# Side-chain edits in a nanobody designed against a DUF1905 protein

Target, a DUF1905 domain-containing protein from the Patescibacteria group: MKRDFSFTGIAQQFPGSGGWVYVAVPKKFTKDLKQQRRAWGMYPITAHIGTTSWKTKLMMKKGGDFFVALKTTIRNREKIAIGDQVAVSFKLE

Starting nanobody: EVQLVESGGGLVQAGGSLRLSCVASGIDLDDSILAWYRQPPGNERDWVATIMDSGTLYADSVKGRFTVSRDNAKNTLYLQMNSLEPEDTATYYCWDIDNDIWGQGTLVTVSS

The predicted pose of the binder on its target:
């Protein structure tokens, strides 16, 4: 099964006060990811942007597609602003 | 080493309030995705709330009654539980999602 994924996405913020910043995982990957089920709909990954790698989890949005949360420390290190195009890769663990 | 230690559980009458604490060491709460889960007696763990940066998501069953907050100076996450119901009886856990570390849990018992 495919374990390495790579894409470009847009840094977005969920609506609402203090909403999380995230990058949506392209829908074309949803089938492969769901075949590799994990608990709670959270998939352990090693994510990579620019020069930064970190362990995190893919989380599932309402509707069944996945996203990667972009913590403030990652955004500061890689100088990511909301609306930026971001090249993302991850390995499913 | 990452550690999470919950406290503040106890026996409370229905309609009452409790505040749970989760003291973290080995991580900064500002740079963490943390969650509260609960395990009712004889049941699976249920999601309560998840917090990252400035945002918190709540399960529908607790919206309006439970509030998550944090004190970054004490590296402590709080769960304020109001209008408690017997169905809220459970062992409450905090979880560091990215590091996959669970606390030991704190028991909350809500009597009729």
């Amino acid at each position: 099964m495919k374990r390495d994924f790579s894409f470009t996405g847009i840094a977005q913020q969920f609506p609402g006060s203090g909403g999380w910043v995230y990058v949506a995982v392209p829908k074309k990957f949803t089938k492969d990811l769901k075949q590799q089920r994990r608990a709670w709909g959270m998939y352990p990954i090693t994510a990579h942007i620019g020069t930064t790698s970190w362990k995190t989890k893919l989380m599932m949005k309402k509707g069944g597609d996945f996203f990667v949360a972009l913590k403030t420390t990652i955004r500061n290190r890689e100088k990511i602003a909301i609306g930026d195009q971001v090249a993302v890769s991850f390995k499913l663990e | 080493e990452v550690q999470l230690v919950e406290s503040g559980g106890g026996l409370v009458q229905a309609g009452g309030s409790l505040r749970l604490s989760c003291v973290a060491s080995g991580i900064d709460l500002d740079d963490s995705i943390l969650a509260w889960y609960r395990q009712p007696p004889g049941n699976e763990r249920d999601w309560v709330a998840t917090i990252m940066d400035s945002g918190t998501l709540y399960a529908d069953s607790v919206k309006g009654r439970f509030t998550v907050s944090r004190d970054n100076a004490k590296n402590t996450l709080y769960l304020q539980m109001n209008s408690l119901e017997p169905e809220d009886t459970a062992t409450y856990y905090c979880w560091d999602i990215d590091n996959d570390i669970w606390g030991q849990g704190t028991l909350v018992t809500v009597s009729s």

The site on the target combined strand residues (including T56, K57, M59 and A69), loop residues (including G18, W20, W40, M42 and K71) and the helical T72, T73 and R75. It thus offered both positive charges and nonpolar side chains. Residues are numbered sequentially along each chain, not by an antibody scheme.

All structures and effects on binding were computed, and none was measured. Each round was made from, and compared with, the best design so far, called the template. Edits always refer to the nanobody.

## CDR3 and CDR2 along the strands and helix

Round 1 introduced S54A/I97L/D100E. In the template, S54 of CDR2 only grazed the target's G18. In CDR3, I97 lay against the target's M42, K57 and M59 and hydrogen-bonded to K57 through the backbone, while D100 formed a salt bridge with the same lysine. The edits were predicted to diminish binding greatly, and the variant could not be placed reliably on the target. Each edit preserved the general character of its residue, which suggested a sensitivity to shape, but none could be blamed individually.

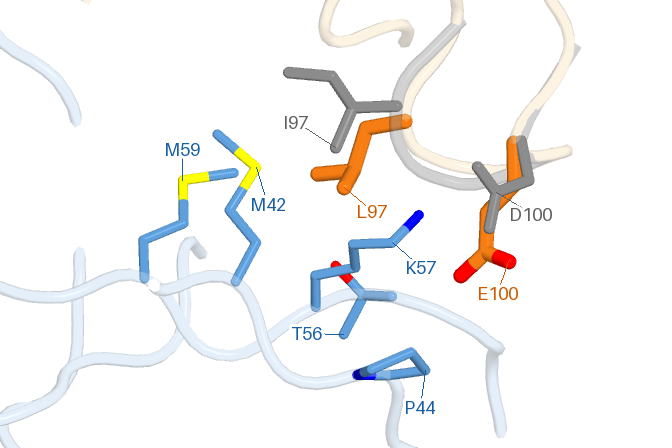
I97L and D100E laid onto the template's pose near the target's M42, K57 and M59, with old side chains gray, new ones orange and target residues blue. The close-ups each come from a single predicted structure, whose polar contacts are dashed; the text goes by what most predictions agree on, which may be fewer bonds.

Round 2 made the single edit D100T, at the aspartate paired with the target's K57. The modelled interaction got weaker, and no dependable pose emerged. Threonine can form hydrogen bonds but has no charge, so loss of the salt bridge was the likely cause.

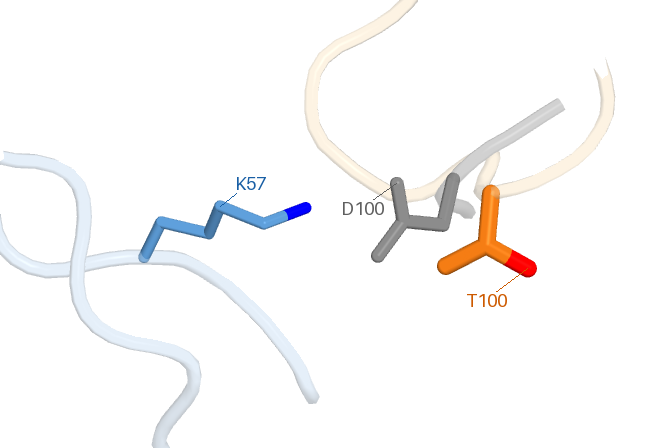
D100T laid onto the template's pose beside the target's K57.

In round 3, I97T replaced the isoleucine that rested on the target's M42, K57 and M59. Predicted binding fell sharply, leaving the new contacts uncertain. Threonine keeps the branch at the β-carbon but is smaller and polar, and probably covered the two methionines poorly.

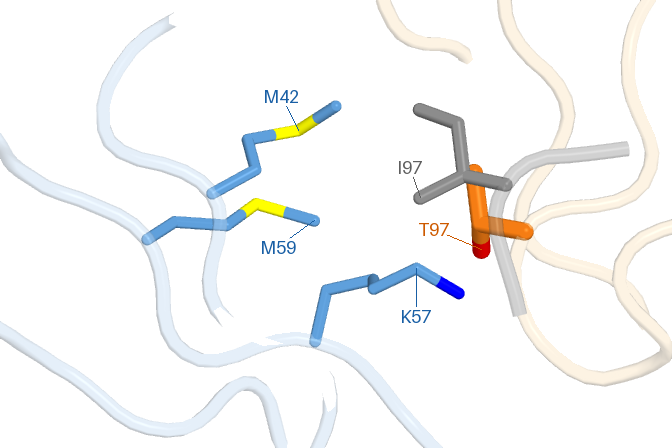
I97T with the target's M42, K57 and M59.

Round 4 combined D53S/I97L/D98N. Alongside the change at I97, it replaced D53, which hydrogen-bonded to the target's T72 and paired with R75, and D98, which hydrogen-bonded to the target's T56 and paired with K71. The modelled interaction became much weaker, with no trustworthy arrangement of the chains. Serine and asparagine remain polar but cannot balance a positive charge. That may have mattered, although it could not be separated from the effect of the leucine.

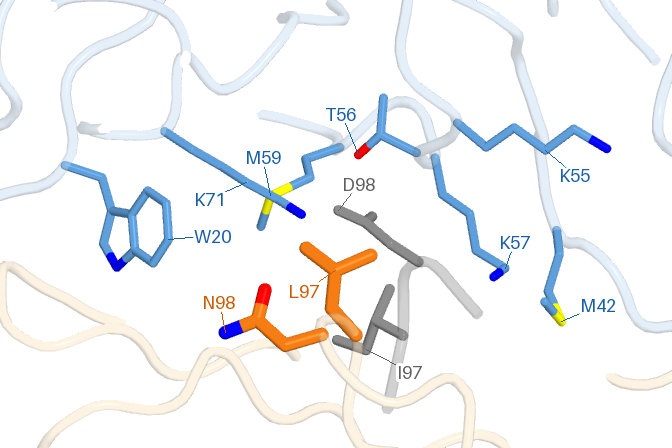
I97L and D98N among the target's M42, T56, K57, M59 and K71.

The edits of round 5 were D53F/W95R/D98S. The two aspartates had been the partners of the target's R75 and K71, and W95 had leaned on its M42 and K57. A large drop in binding was predicted, and the pose was unresolved. Removing acids while adding an arginine plausibly made the nanobody a poor match for this basic surface. Loss of the tryptophan's broad ring could also have contributed.

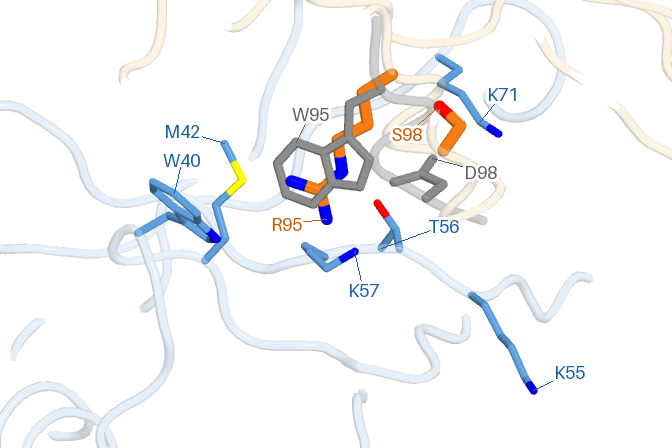
D98S and W95R laid onto the template's pose near the target's W40, M42, T56, K57 and K71.

Round 6 tested I97M/D98G/D100E, all in CDR3, at residues that had together contacted the target's M42, T56, K57, M59 and K71. The combination was predicted to diminish binding severely and gave no credible complex. Glycine has no side chain to reach T56 or K71 and may have loosened the loop, but its share of the loss was unknown.

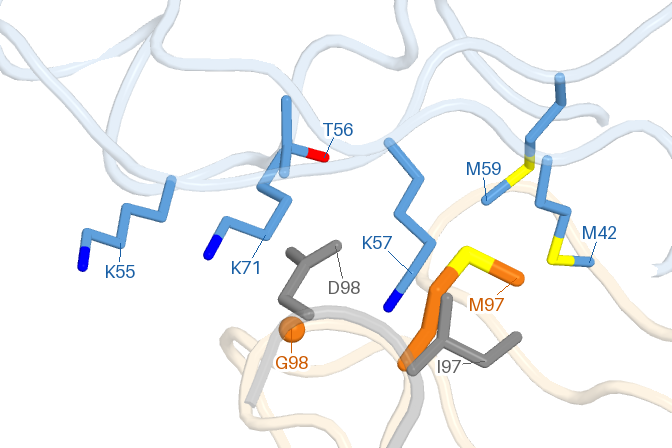
I97M and D98G laid onto the template's pose near the target's M42, T56, K57, M59 and K71.

Round 7 joined D53G/L57A/I97L. In the template, D53 engaged the target's T72 and R75, L57 lay on its W20, and I97 covered its methionines. The modelled interaction got far weaker, and the nanobody's position was again uncertain. Shortening two CDR2 side chains presumably cost both polar and nonpolar contact. I97L had now appeared in several unfavorable combinations, but never alone, so its own effect remained open.

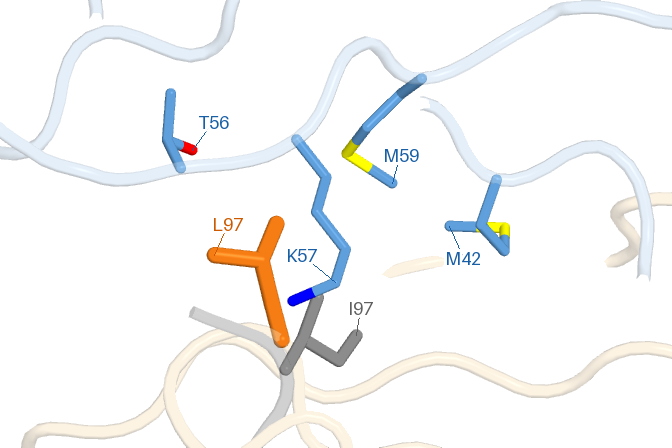
I97L with the target's M42, T56, K57 and M59.

## Individual contacts around the target's lysines

Round 8 isolated I97M, at the residue seated against the target's M42, K57 and M59. This edit alone was predicted to diminish binding greatly, and no reliable contacts could be assigned. Methionine is hydrophobic and close to isoleucine in size, but unbranched and more flexible. The position therefore seemed to need a particular shape as well as a nonpolar surface.

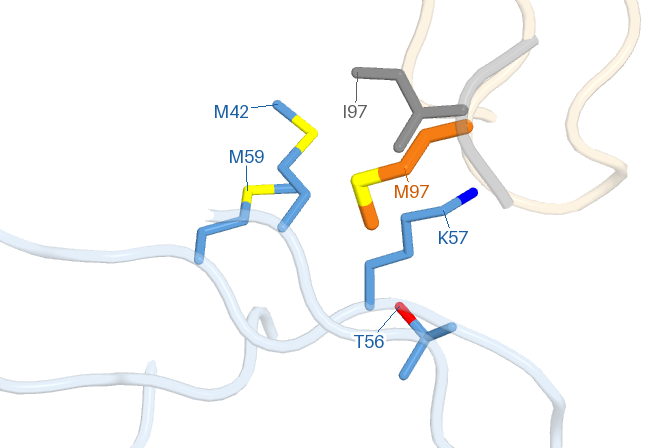
I97M laid onto the template's pose near the target's M42, T56, K57 and M59.

In round 9, D100N exchanged the carboxylate facing the target's K57 for an amide. The modelled interaction weakened substantially, without a well-defined pose. Because asparagine nearly matches aspartate in shape, the result pointed to charge as the property that mattered.

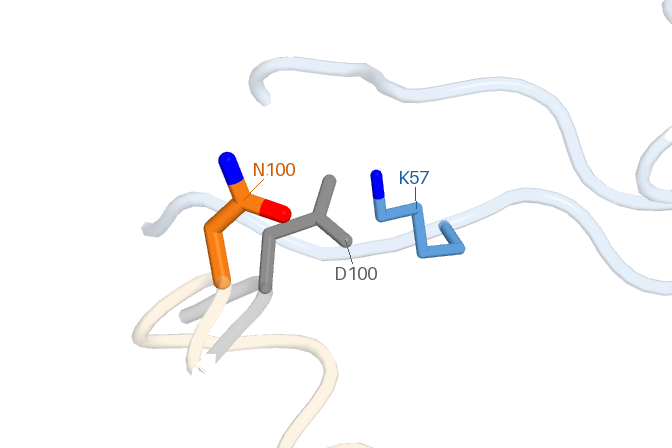
D100N beside the target's K57.

Round 10 made D31I in CDR1. D31 had formed a salt bridge and a backbone hydrogen bond with the target's K71, and had touched and hydrogen-bonded to T73. Binding was predicted to diminish, and the docking was ambiguous. An isoleucine side chain offers neither charge nor hydrogen bonding, which likely made it unsuitable for this polar edge of the site.

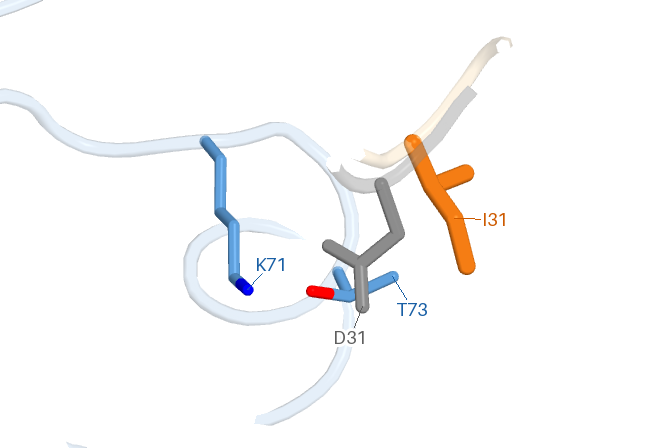
D31I with the target's K71 and T73.

With D100G, round 11 removed the side chain that paired with the target's K57. The predicted loss of binding was large, and no convincing complex formed in the model. Threonine, asparagine and glycine had each been unfavorable here, consistent with a need for negative charge. The contacts did not explain why threonine cost less than the others.

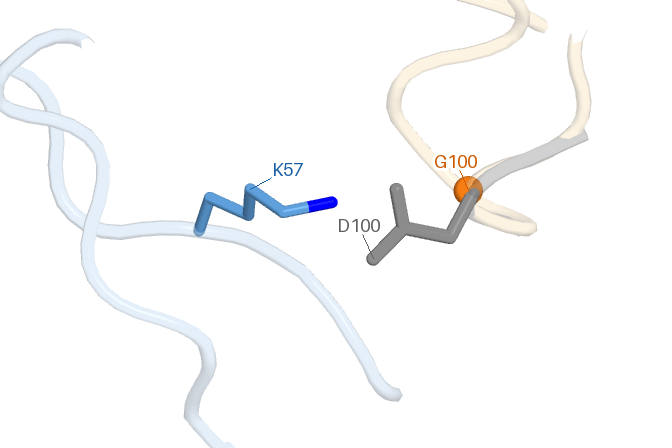
D100G laid onto the template's pose beside the target's K57.

Round 12 introduced I97R, again at the contact with the target's M42, K57 and M59. Here the modelled interaction grew much weaker, and the pose could not be trusted. Arginine would bring a long, positive side chain close to K57. Like threonine and methionine, it probably failed to reproduce the compact nonpolar fit of isoleucine.

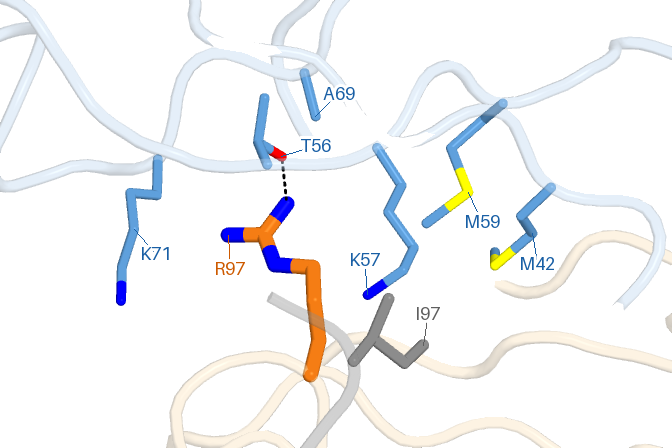
I97R among the target's M42, K57, M59, A69 and K71.

## The CDR2 turn and the surroundings of K71

Round 13 made S54G, at a serine that had only brushed the target's G18. The edit was predicted to boost binding greatly, and the variant became the template. G54 itself had no persistent contact with the target. Its neighbor D53, however, now packed against the target's K71 and T72 and gained a hydrogen bond to the T72 backbone. The nanobody's Y37 lost contact with the target's W40, and its G55 lost a backbone hydrogen bond to G18. Glycine allows backbone angles that are strained for other residues, so it may have let the turn seat D53 more closely against the helix.

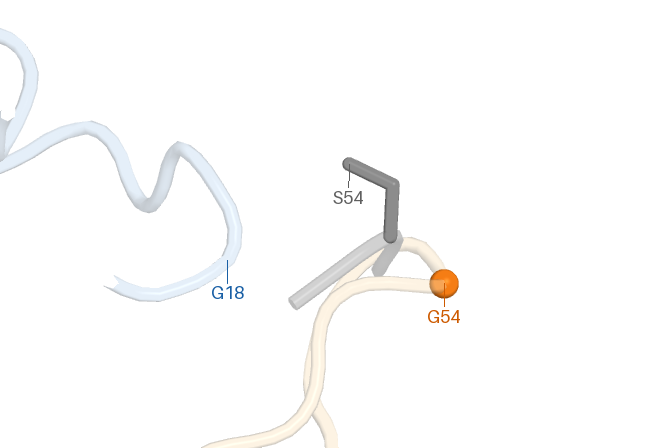
S54G near the target's G18.

Round 14 applied D98E to this template, in which D98 touched the target's K55 and T56, hydrogen-bonded to T56 and paired with K71. The modelled interaction got stronger, and the edit was carried forward. E98 kept the hydrogen bond and salt bridge, and packed against T56 and K71 but no longer K55. Elsewhere, the nanobody's I33 met K71 and its Y37 regained W40, while W95 lost contact with the target's K57. The extra methylene probably let the acid lie along K71 while still reaching T56.

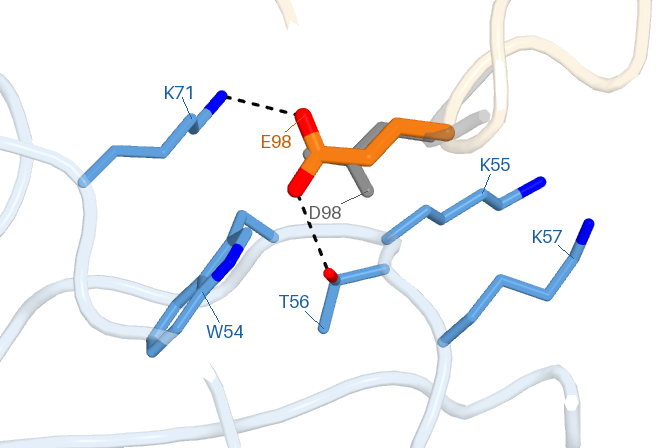
D98E with the target's K55, T56, K57 and K71.

## CDR2 against the target's W20

In round 15, L57R replaced the leucine lying on the target's W20. Predicted binding was essentially unchanged, and the template stayed as it was. R57 also packed on W20. Arginine has an aliphatic stem and a flat guanidinium group, both suited to an aromatic ring, and so apparently served about as well as leucine.

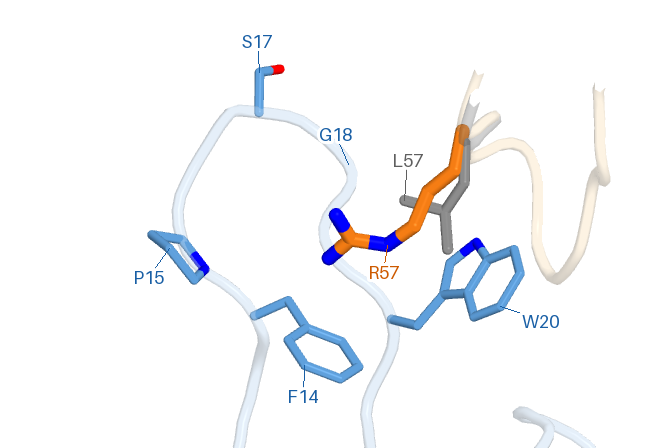
L57R near the target's F14, P15, G18 and W20.

Round 16 combined M52I/T56A/L57R. In the template, M52 contacted the target's W20, A69 and K71, the nanobody's T56 only skimmed G18 and W20, and L57 rested on W20. Together the edits were predicted to boost binding, and all were kept. I52 packed on the target's W20 and M59, A56 made only marginal contact with W20, and R57 stayed against that ring. Since L57R alone had been neutral, the gain probably came from the other edits or from the combination. A stiffer, branched residue bridging W20 and M59 was a plausible explanation, but M52I was not tested alone.

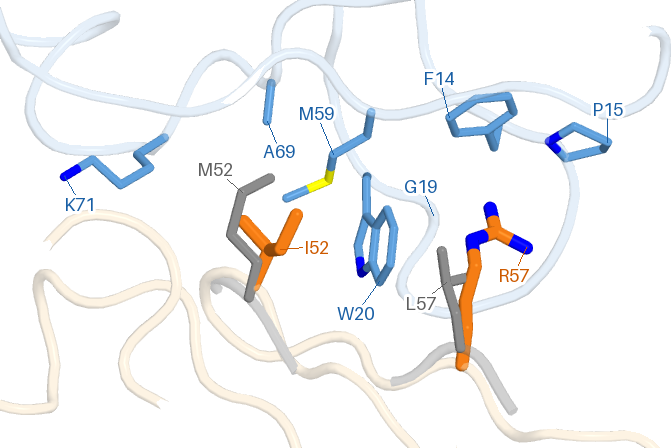
M52I and L57R among the target's F14, W20, M59, A69 and K71.

## The resulting interface

The best design came from round 16 and carried M52I/S54G/T56A/L57R/D98E. Its predicted binding was far stronger than that of the starting nanobody, and its interface was modelled with confidence.

Final nanobody: EVQLVESGGGLVQAGGSLRLSCVASGIDLDDSILAWYRQPPGNERDWVATIIDGGARYADSVKGRFTVSRDNAKNTLYLQMNSLEPEDTATYYCWDIENDIWGQGTLVTVSS

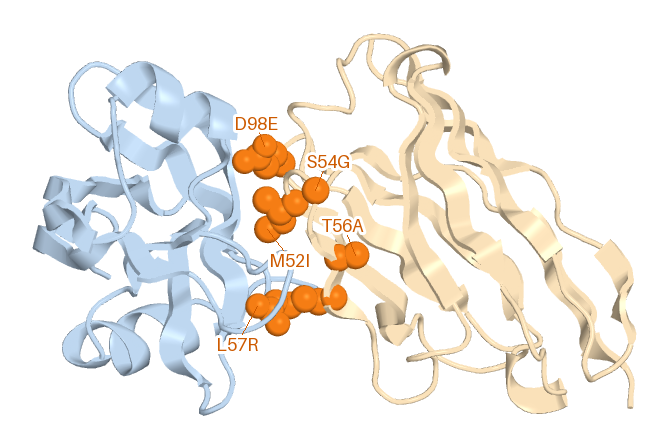
The whole final complex, with the target pale blue, the nanobody pale orange and the side chains that differ from the start as orange spheres.

The predictions favored acidic nanobody residues opposite the target's positive charges: D31 and E98 at K71, D100 at K57, and D53 at R75. Single edits supported the choices at 31, 98 and 100, with glutamate preferred to aspartate at 98. D53 was replaced only in combinations, so its role was less certain. Glycine was favored over serine beside it at 54, apparently for backbone freedom.

The target's nonpolar surface was best matched, in the models, by I97 on M42 and M59, and by I52 on W20 and M59. Its W20 accepted either leucine or arginine at nanobody position 57. The nanobody's Y37, R45, W95 and W102 packed around the target's W40, although none was tested individually. The predictions argued most clearly against neutral residues at 100, isoleucine at 31, and polar, charged or flexible replacements for the compact isoleucine at 97.